The binder covers a patch of strands and loops on a peptidase inhibitor family I36 protein from Saccharomonospora. The surface mixes greasy side chains with charged ones, and a short helix presents a tryptophan.

Target: MRVAKRLSMAMVPVLAVLLGTGTSAAHADTDGQEAPQPRSSAAIQQEVLRSGTNFGTVTVGRGFDRCPSGYLCLFTDRRGGGHMAYFKWASPNLTHQNINNRTSSHWNRTHYNFRSYMRTHYTGESMLLPPGANGLDLNWGSYEDMISSVRSVRPRRDAHEQQ

Starting minibinder: DDDMTEEELELMEIELELWSLIFQLEKLIKKIEKKGMTKKAKKQARKLIKQFKIIVKKVGNKSPRARNLAQFPIDYAKQMLKEADQ

Predicted starting complex, target first:
Amino acid sequence: MRVAKRLSMAMVPVLAVLLGTGTSAAHADTDGQEAPQPRSSAAIQQEVLRSGTNFGTVTVGRGFDRCPSGYLCLFTDRRGGGHMAYFKWASPNLTHQNINNRTSSHWNRTHYNFRSYMRTHYTGESMLLPPGANGLDLNWGSYEDMISSVRSVRPRRDAHEQQ
Amino acid sequence: DDDMTEEELELMEIELELWSLIFQLEKLIKKIEKKGMTKKAKKQARKLIKQFKIIVKKVGNKSPRARNLAQFPIDYAKQMLKEADQ
């Protein structure tokens, strides 16, 4: 009981609430009331899916549930908080999604693996980001705030045969 | 070519196993937060420590990131058990 409470506080620290200033479109460019209050996670997912883009960034909402099916999502805060960057296949430089060296949690909602890299253009130390049923924090092993590029990896031969 | 070497495939299998164990540890921590450090929870924590230690040995020097990701859960789970016995 006391161990769980103390370790829970240490292992699941209070979410670093990095509420950005909102999207630039929502705050700076949309004073005309076309950017409503923060949308539900479902609405955020539908906007991303409707766009059909291979990657992008969402600065509104919170939580892992913003991540659409079929995407890898990286978050600037633990527990799916902060800005969400999303990727279908790859990004050679996460500055393009304003999340370079800022990732604190992730969720791979695709059915294939990604590999994350400590340097841009898929170089340096790396770590697999496999599909998962839920999002995970990266504070395990000091991996937080270190990812500079990501790309999908080829499925294993065994995975192919499971069709 | 896009084929992975045997060494790369071995590391990927270790990495998949590692993430599975991390997922199990996070579920155990949530259970402990809800129900406390029961005898069953202690047994699962000890089992996970053994499994993570196997991963550390399998990783060796193949990946400093994977080695760190495997080692921290060991230290965390040992601390949980130590505090429960006080």

All structures and effects here come from computation, not experiment. The binder engages through helices 1 and 3. Each variant is built on the baseline, the best design so far, and judged against it.

We begin with W19F. The binder's W19, in helix 1, packs against target H106, M127, P130 and L136 and hydrogen-bonds to the backbone of target L128. With W19F, the binder is expected to bind less tightly. The pose shifts, and phenylalanine keeps the greasy contacts but loses H106 and the hydrogen bond. Tryptophan's larger ring and NH donor probably both matter.

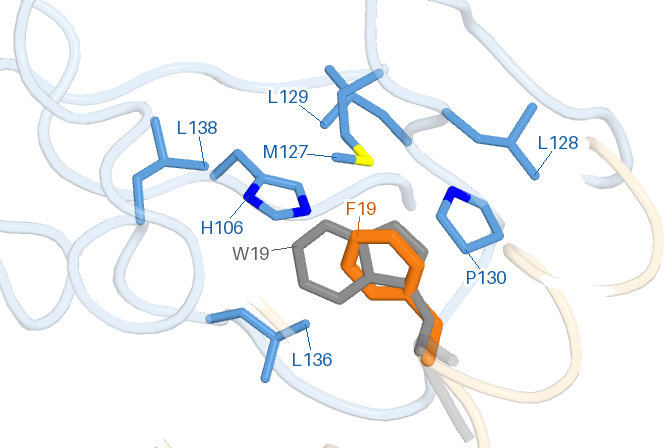
W19F beside target H106, M127, L128, P130 and L136, with the old side chain gray, the new one orange and target residues blue. Dashes in these pictures mark polar contacts in a single prediction; the description keeps to bonds found in a majority of the models.

Y76L+Q79Y alters helix 3. Y76 touches target L7, M11 and W140 and hydrogen-bonds to the L7 backbone, while Q79 rests on that same leucine. Predicted binding is greatly diminished. No reliable pose emerges. Leucine cannot supply tyrosine's hydrogen bond, but either mutation could be responsible.

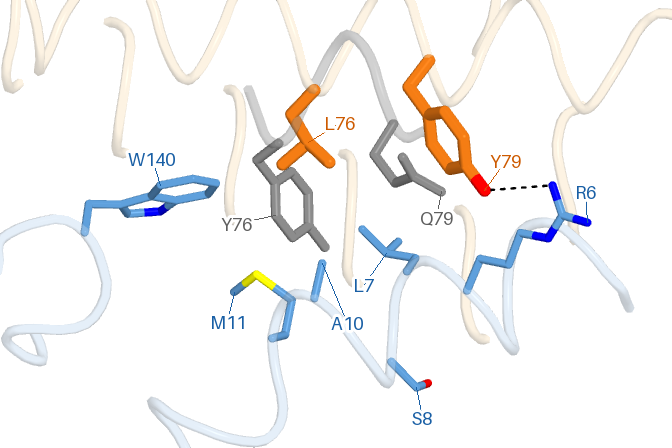
Y76L+Q79Y near target L7, M11 and W140.

L16M replaces a helix 1 leucine lying against target L128 and P130. This variant seems, in the model, to bind far less strongly than the baseline. The pose moves, and methionine retains only L128. A compact, branched side chain may fit here better than a flexible one.

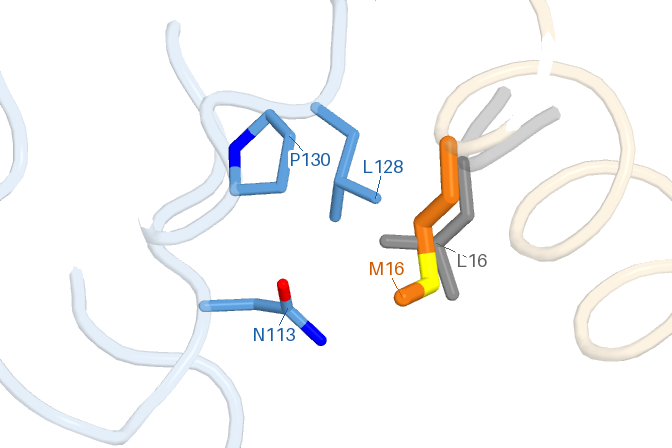
L16M with target N113, L128 and P130.

I22E puts an acid in helix 1 where isoleucine leans on target W140. Against the baseline, it loses heavily on predicted affinity. The complex cannot be modelled with confidence, plausibly because shielding a charge from water beside a tryptophan ring is costly.

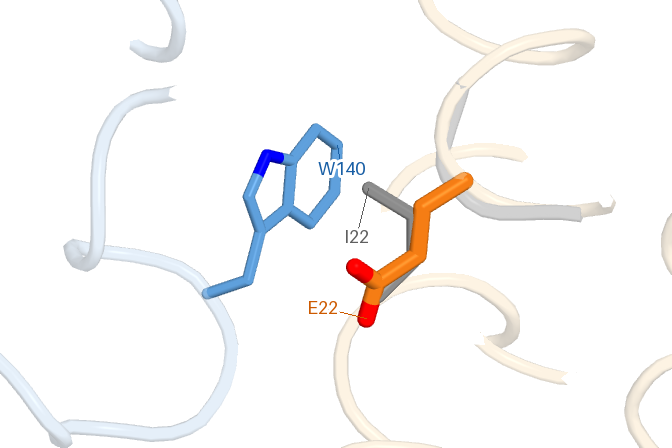
I22E near target W140, with the variant laid onto the earlier pose.

E15I+F23H changes helix 1. E15 forms a salt bridge with target R115, packs against target M127 and L128, and hydrogen-bonds to the L128 backbone. F23 touches target N134. The affinity forecast is a steep decline, with no trustworthy pose. Isoleucine cannot make glutamate's polar bonds, though the histidine may share the blame.

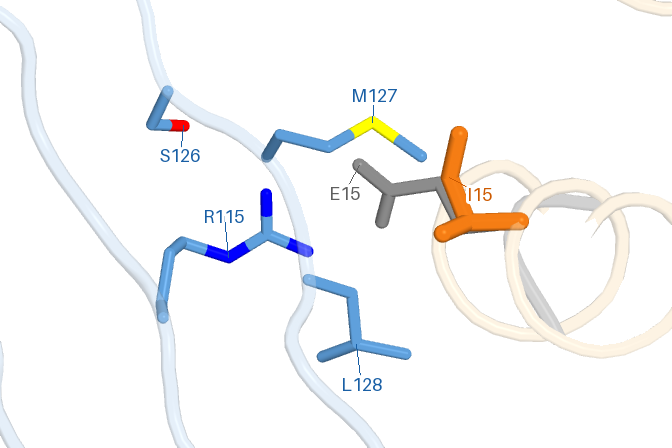
E15I near target R115, M127 and L128, with the variant laid onto the earlier pose.

E13I removes the helix 1 glutamate that pairs with target R156. Checked in silico, it looks like a major downgrade. Again the binder finds no convincing placement, which suggests that this charge pair helps position the starting design.

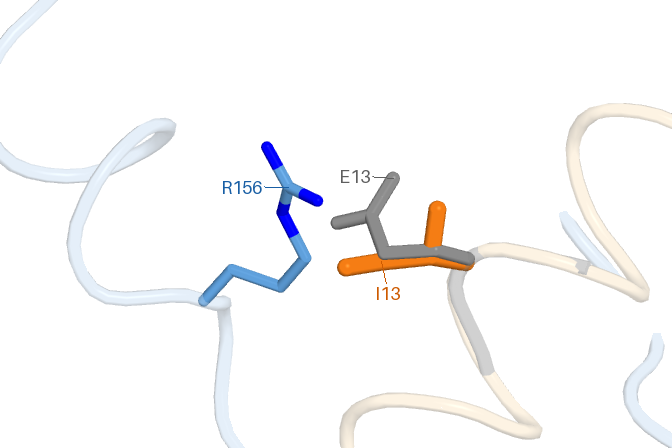
E13I near target R156, with the variant laid onto the earlier pose.

E15A trims away the glutamate that bonds to target R115 and the L128 backbone, this time alone. The binder is expected to bind much less tightly, and its pose is uncertain. Alanine is small and comfortable in helices, so the likely cause is the missing glutamate. That would also fit the variant containing E15I.

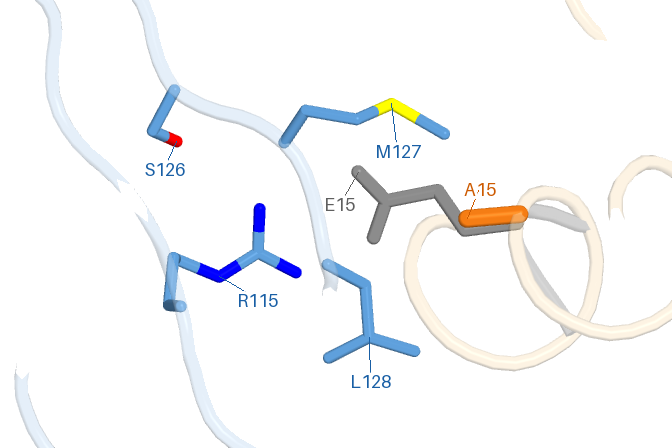
E15A near target R115, M127 and L128, with the variant laid onto the earlier pose.

A84M enlarges a residue near the end of helix 3 that has no lasting contact with the target. Computed binding is sharply diminished. Methionine makes no steady contact either, so the contacts leave this result unexplained.

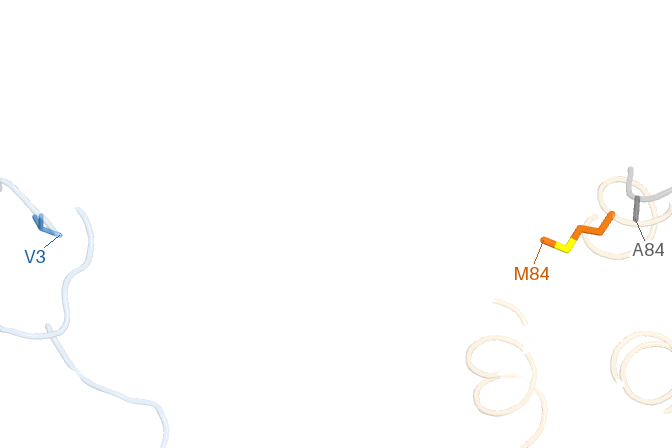
A84M with target V3.

R65V replaces a helix 3 arginine that forms a salt bridge with target E125 and lies against target M127 and Y143. The variant is predicted to bind more strongly than the baseline. Valine packs against all those residues, and as the pose shifts, binder W19 reaches target L138 and binder E26 hydrogen-bonds to the target D137 backbone, despite their like charges. A small hydrophobic group apparently suits this spot well enough to outweigh the salt bridge. R65V enters the baseline.

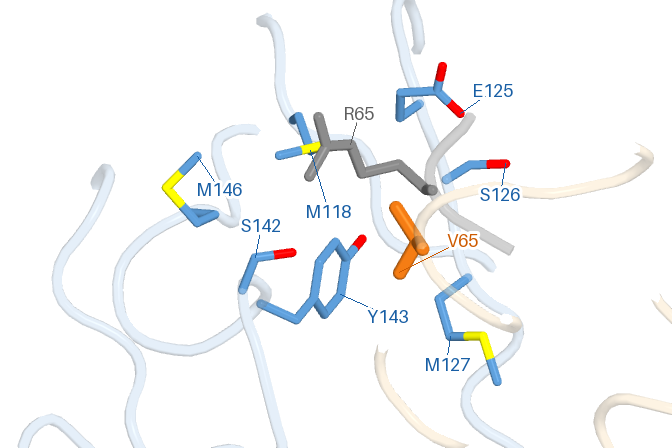
R65V among target M118, E125, M127 and Y143.

F23Y+F72K changes both helices. In the new baseline, F23 touches target N134 and L136, and F72 touches target W140 and G141. The variant wins on predicted affinity. Y23 keeps its packing and adds a hydrogen bond to the N134 backbone, while K72 touches only W140. The pose shifts again: the recent gains at binder W19 and E26 disappear, and binder I22 eases away from W140. The tyrosine hydroxyl is an attractive explanation, but neither mutation is tested alone. Both are carried forward.

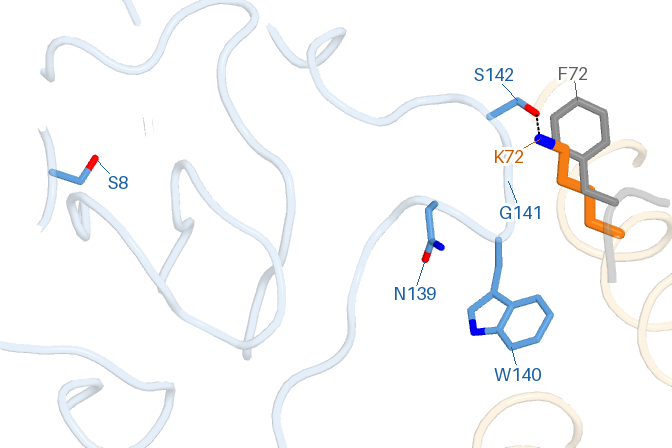
F72K beside target W140 and G141.

L16F+I22M revisits helix 1, where L16 sits on target L128 and P130 and I22 now only grazes target L136 and W140. The affinity forecast is a large decline from the baseline. F16 additionally reaches target N113 and M22 packs against W140, but binder V65 loses target M127. Bulkier side chains may disturb the fit elsewhere, though their effects cannot be separated.

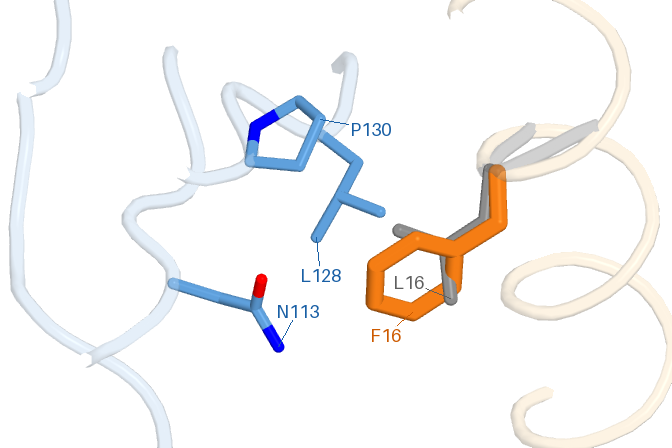
L16F near target N113, L128 and P130, with the old binder laid onto the new pose.

D3N+Y76K changes a loop residue with no regular target contact and the helix 3 tyrosine, which now touches only target W140. In silico, this looks like a wash. N3 stays uninvolved and K76 still packs against W140, although binder I29 loses that contact. Lysine's long hydrocarbon stem can probably stand in for the ring. The baseline stays.

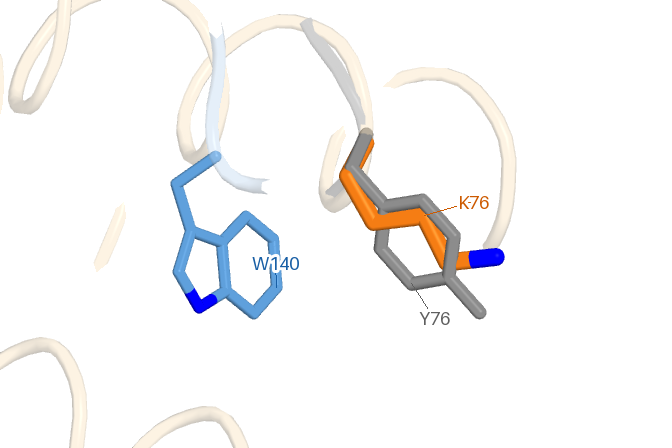
Y76K beside target W140, with the old binder laid onto the new pose.

S20K+P64S alters a helix 1 serine with no persistent target contact and a helix 3 proline resting on target E125. The binder is expected to bind about as tightly. K20 finds no partner, while S64 hydrogen-bonds to E125, apparently an even trade for proline's packing. Neither mutation is kept.

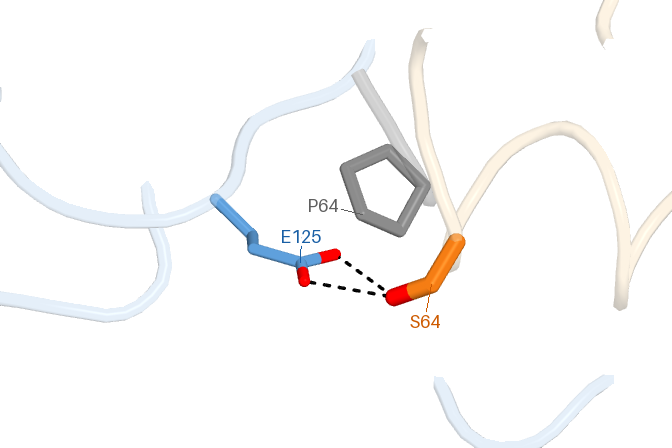
P64S beside target E125.

E26Q neutralizes a helix 1 glutamate that lies against target L136. Predicted binding is preserved. Glutamine keeps that contact and hydrogen-bonds to the backbone of target G135 and D137, and binder W19 regains target L138. The new bonds may merely replace bonds to water, and the baseline is unchanged.

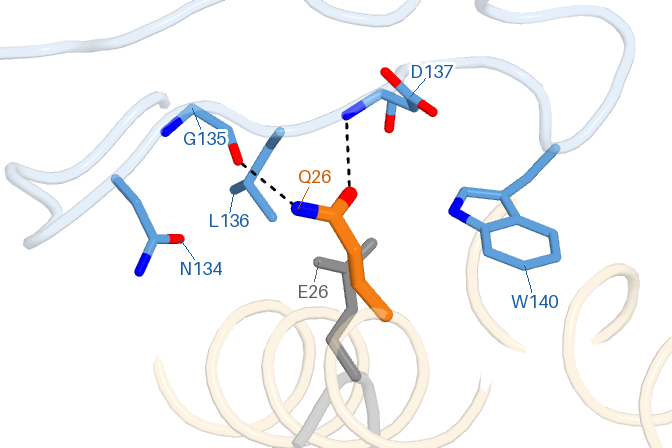
E26Q with target G135, L136 and D137.

E26M+L69Q replaces that same glutamate on target L136 and a helix 3 leucine spanning target M127 and W140. The modelled variant seems to bind less strongly than the baseline. M26 still touches L136. Q69 keeps M127 and hydrogen-bonds to the target G141 backbone, but loses W140. A polar group in this greasy spot is the likelier culprit, though M26 may contribute.

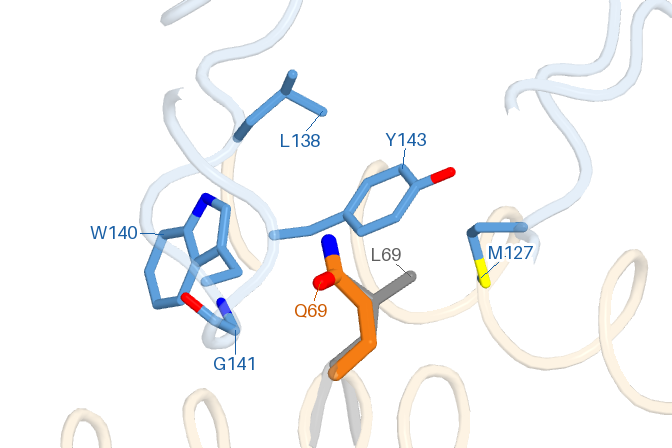
L69Q near target M127, W140 and G141, with the old binder laid onto the new pose.

The best design overall carries F23Y+R65V+F72K. It is predicted to bind far better than the starting design, with a confidently modelled interface.

Final minibinder: DDDMTEEELELMEIELELWSLIYQLEKLIKKIEKKGMTKKAKKQARKLIKQFKIIVKKVGNKSPVARNLAQKPIDYAKQMLKEADQ

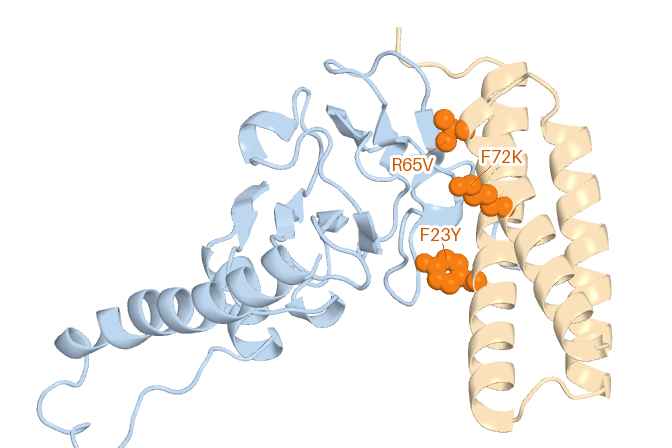
The final complex, with the target pale blue, the binder pale orange and the mutated side chains as orange spheres.

The predictions favor a binder anchored on the target strand bearing M127 and L128. That means glutamate at binder position 15 to pair with target R115, tryptophan at 19 to combine packing with a backbone hydrogen bond, and leucine at 16 against target L128 and P130. In helix 3, valine is preferred over arginine at 65, where it meets target M118, E125, M127 and Y143. Tyrosine at 23, bonding to target N134, is favored in combination with lysine at 72.

Target W140 is covered by binder L25, I29, L69, K72, P73 and Y76. Position 69 seems best left hydrophobic, whereas 72 and 76 accept lysine in the combinations tried. Binder positions 3, 20, 26 and 64 also show some latitude.

The predictions argue against stripping the polar groups from binder positions 15 and 19, lengthening 16, or placing an acid at 22. Binder E13 and A84 are also safest left alone, although neither steadily touches the target in the final model. Extra hydrogen bonds or contacts do not by themselves promise higher predicted affinity.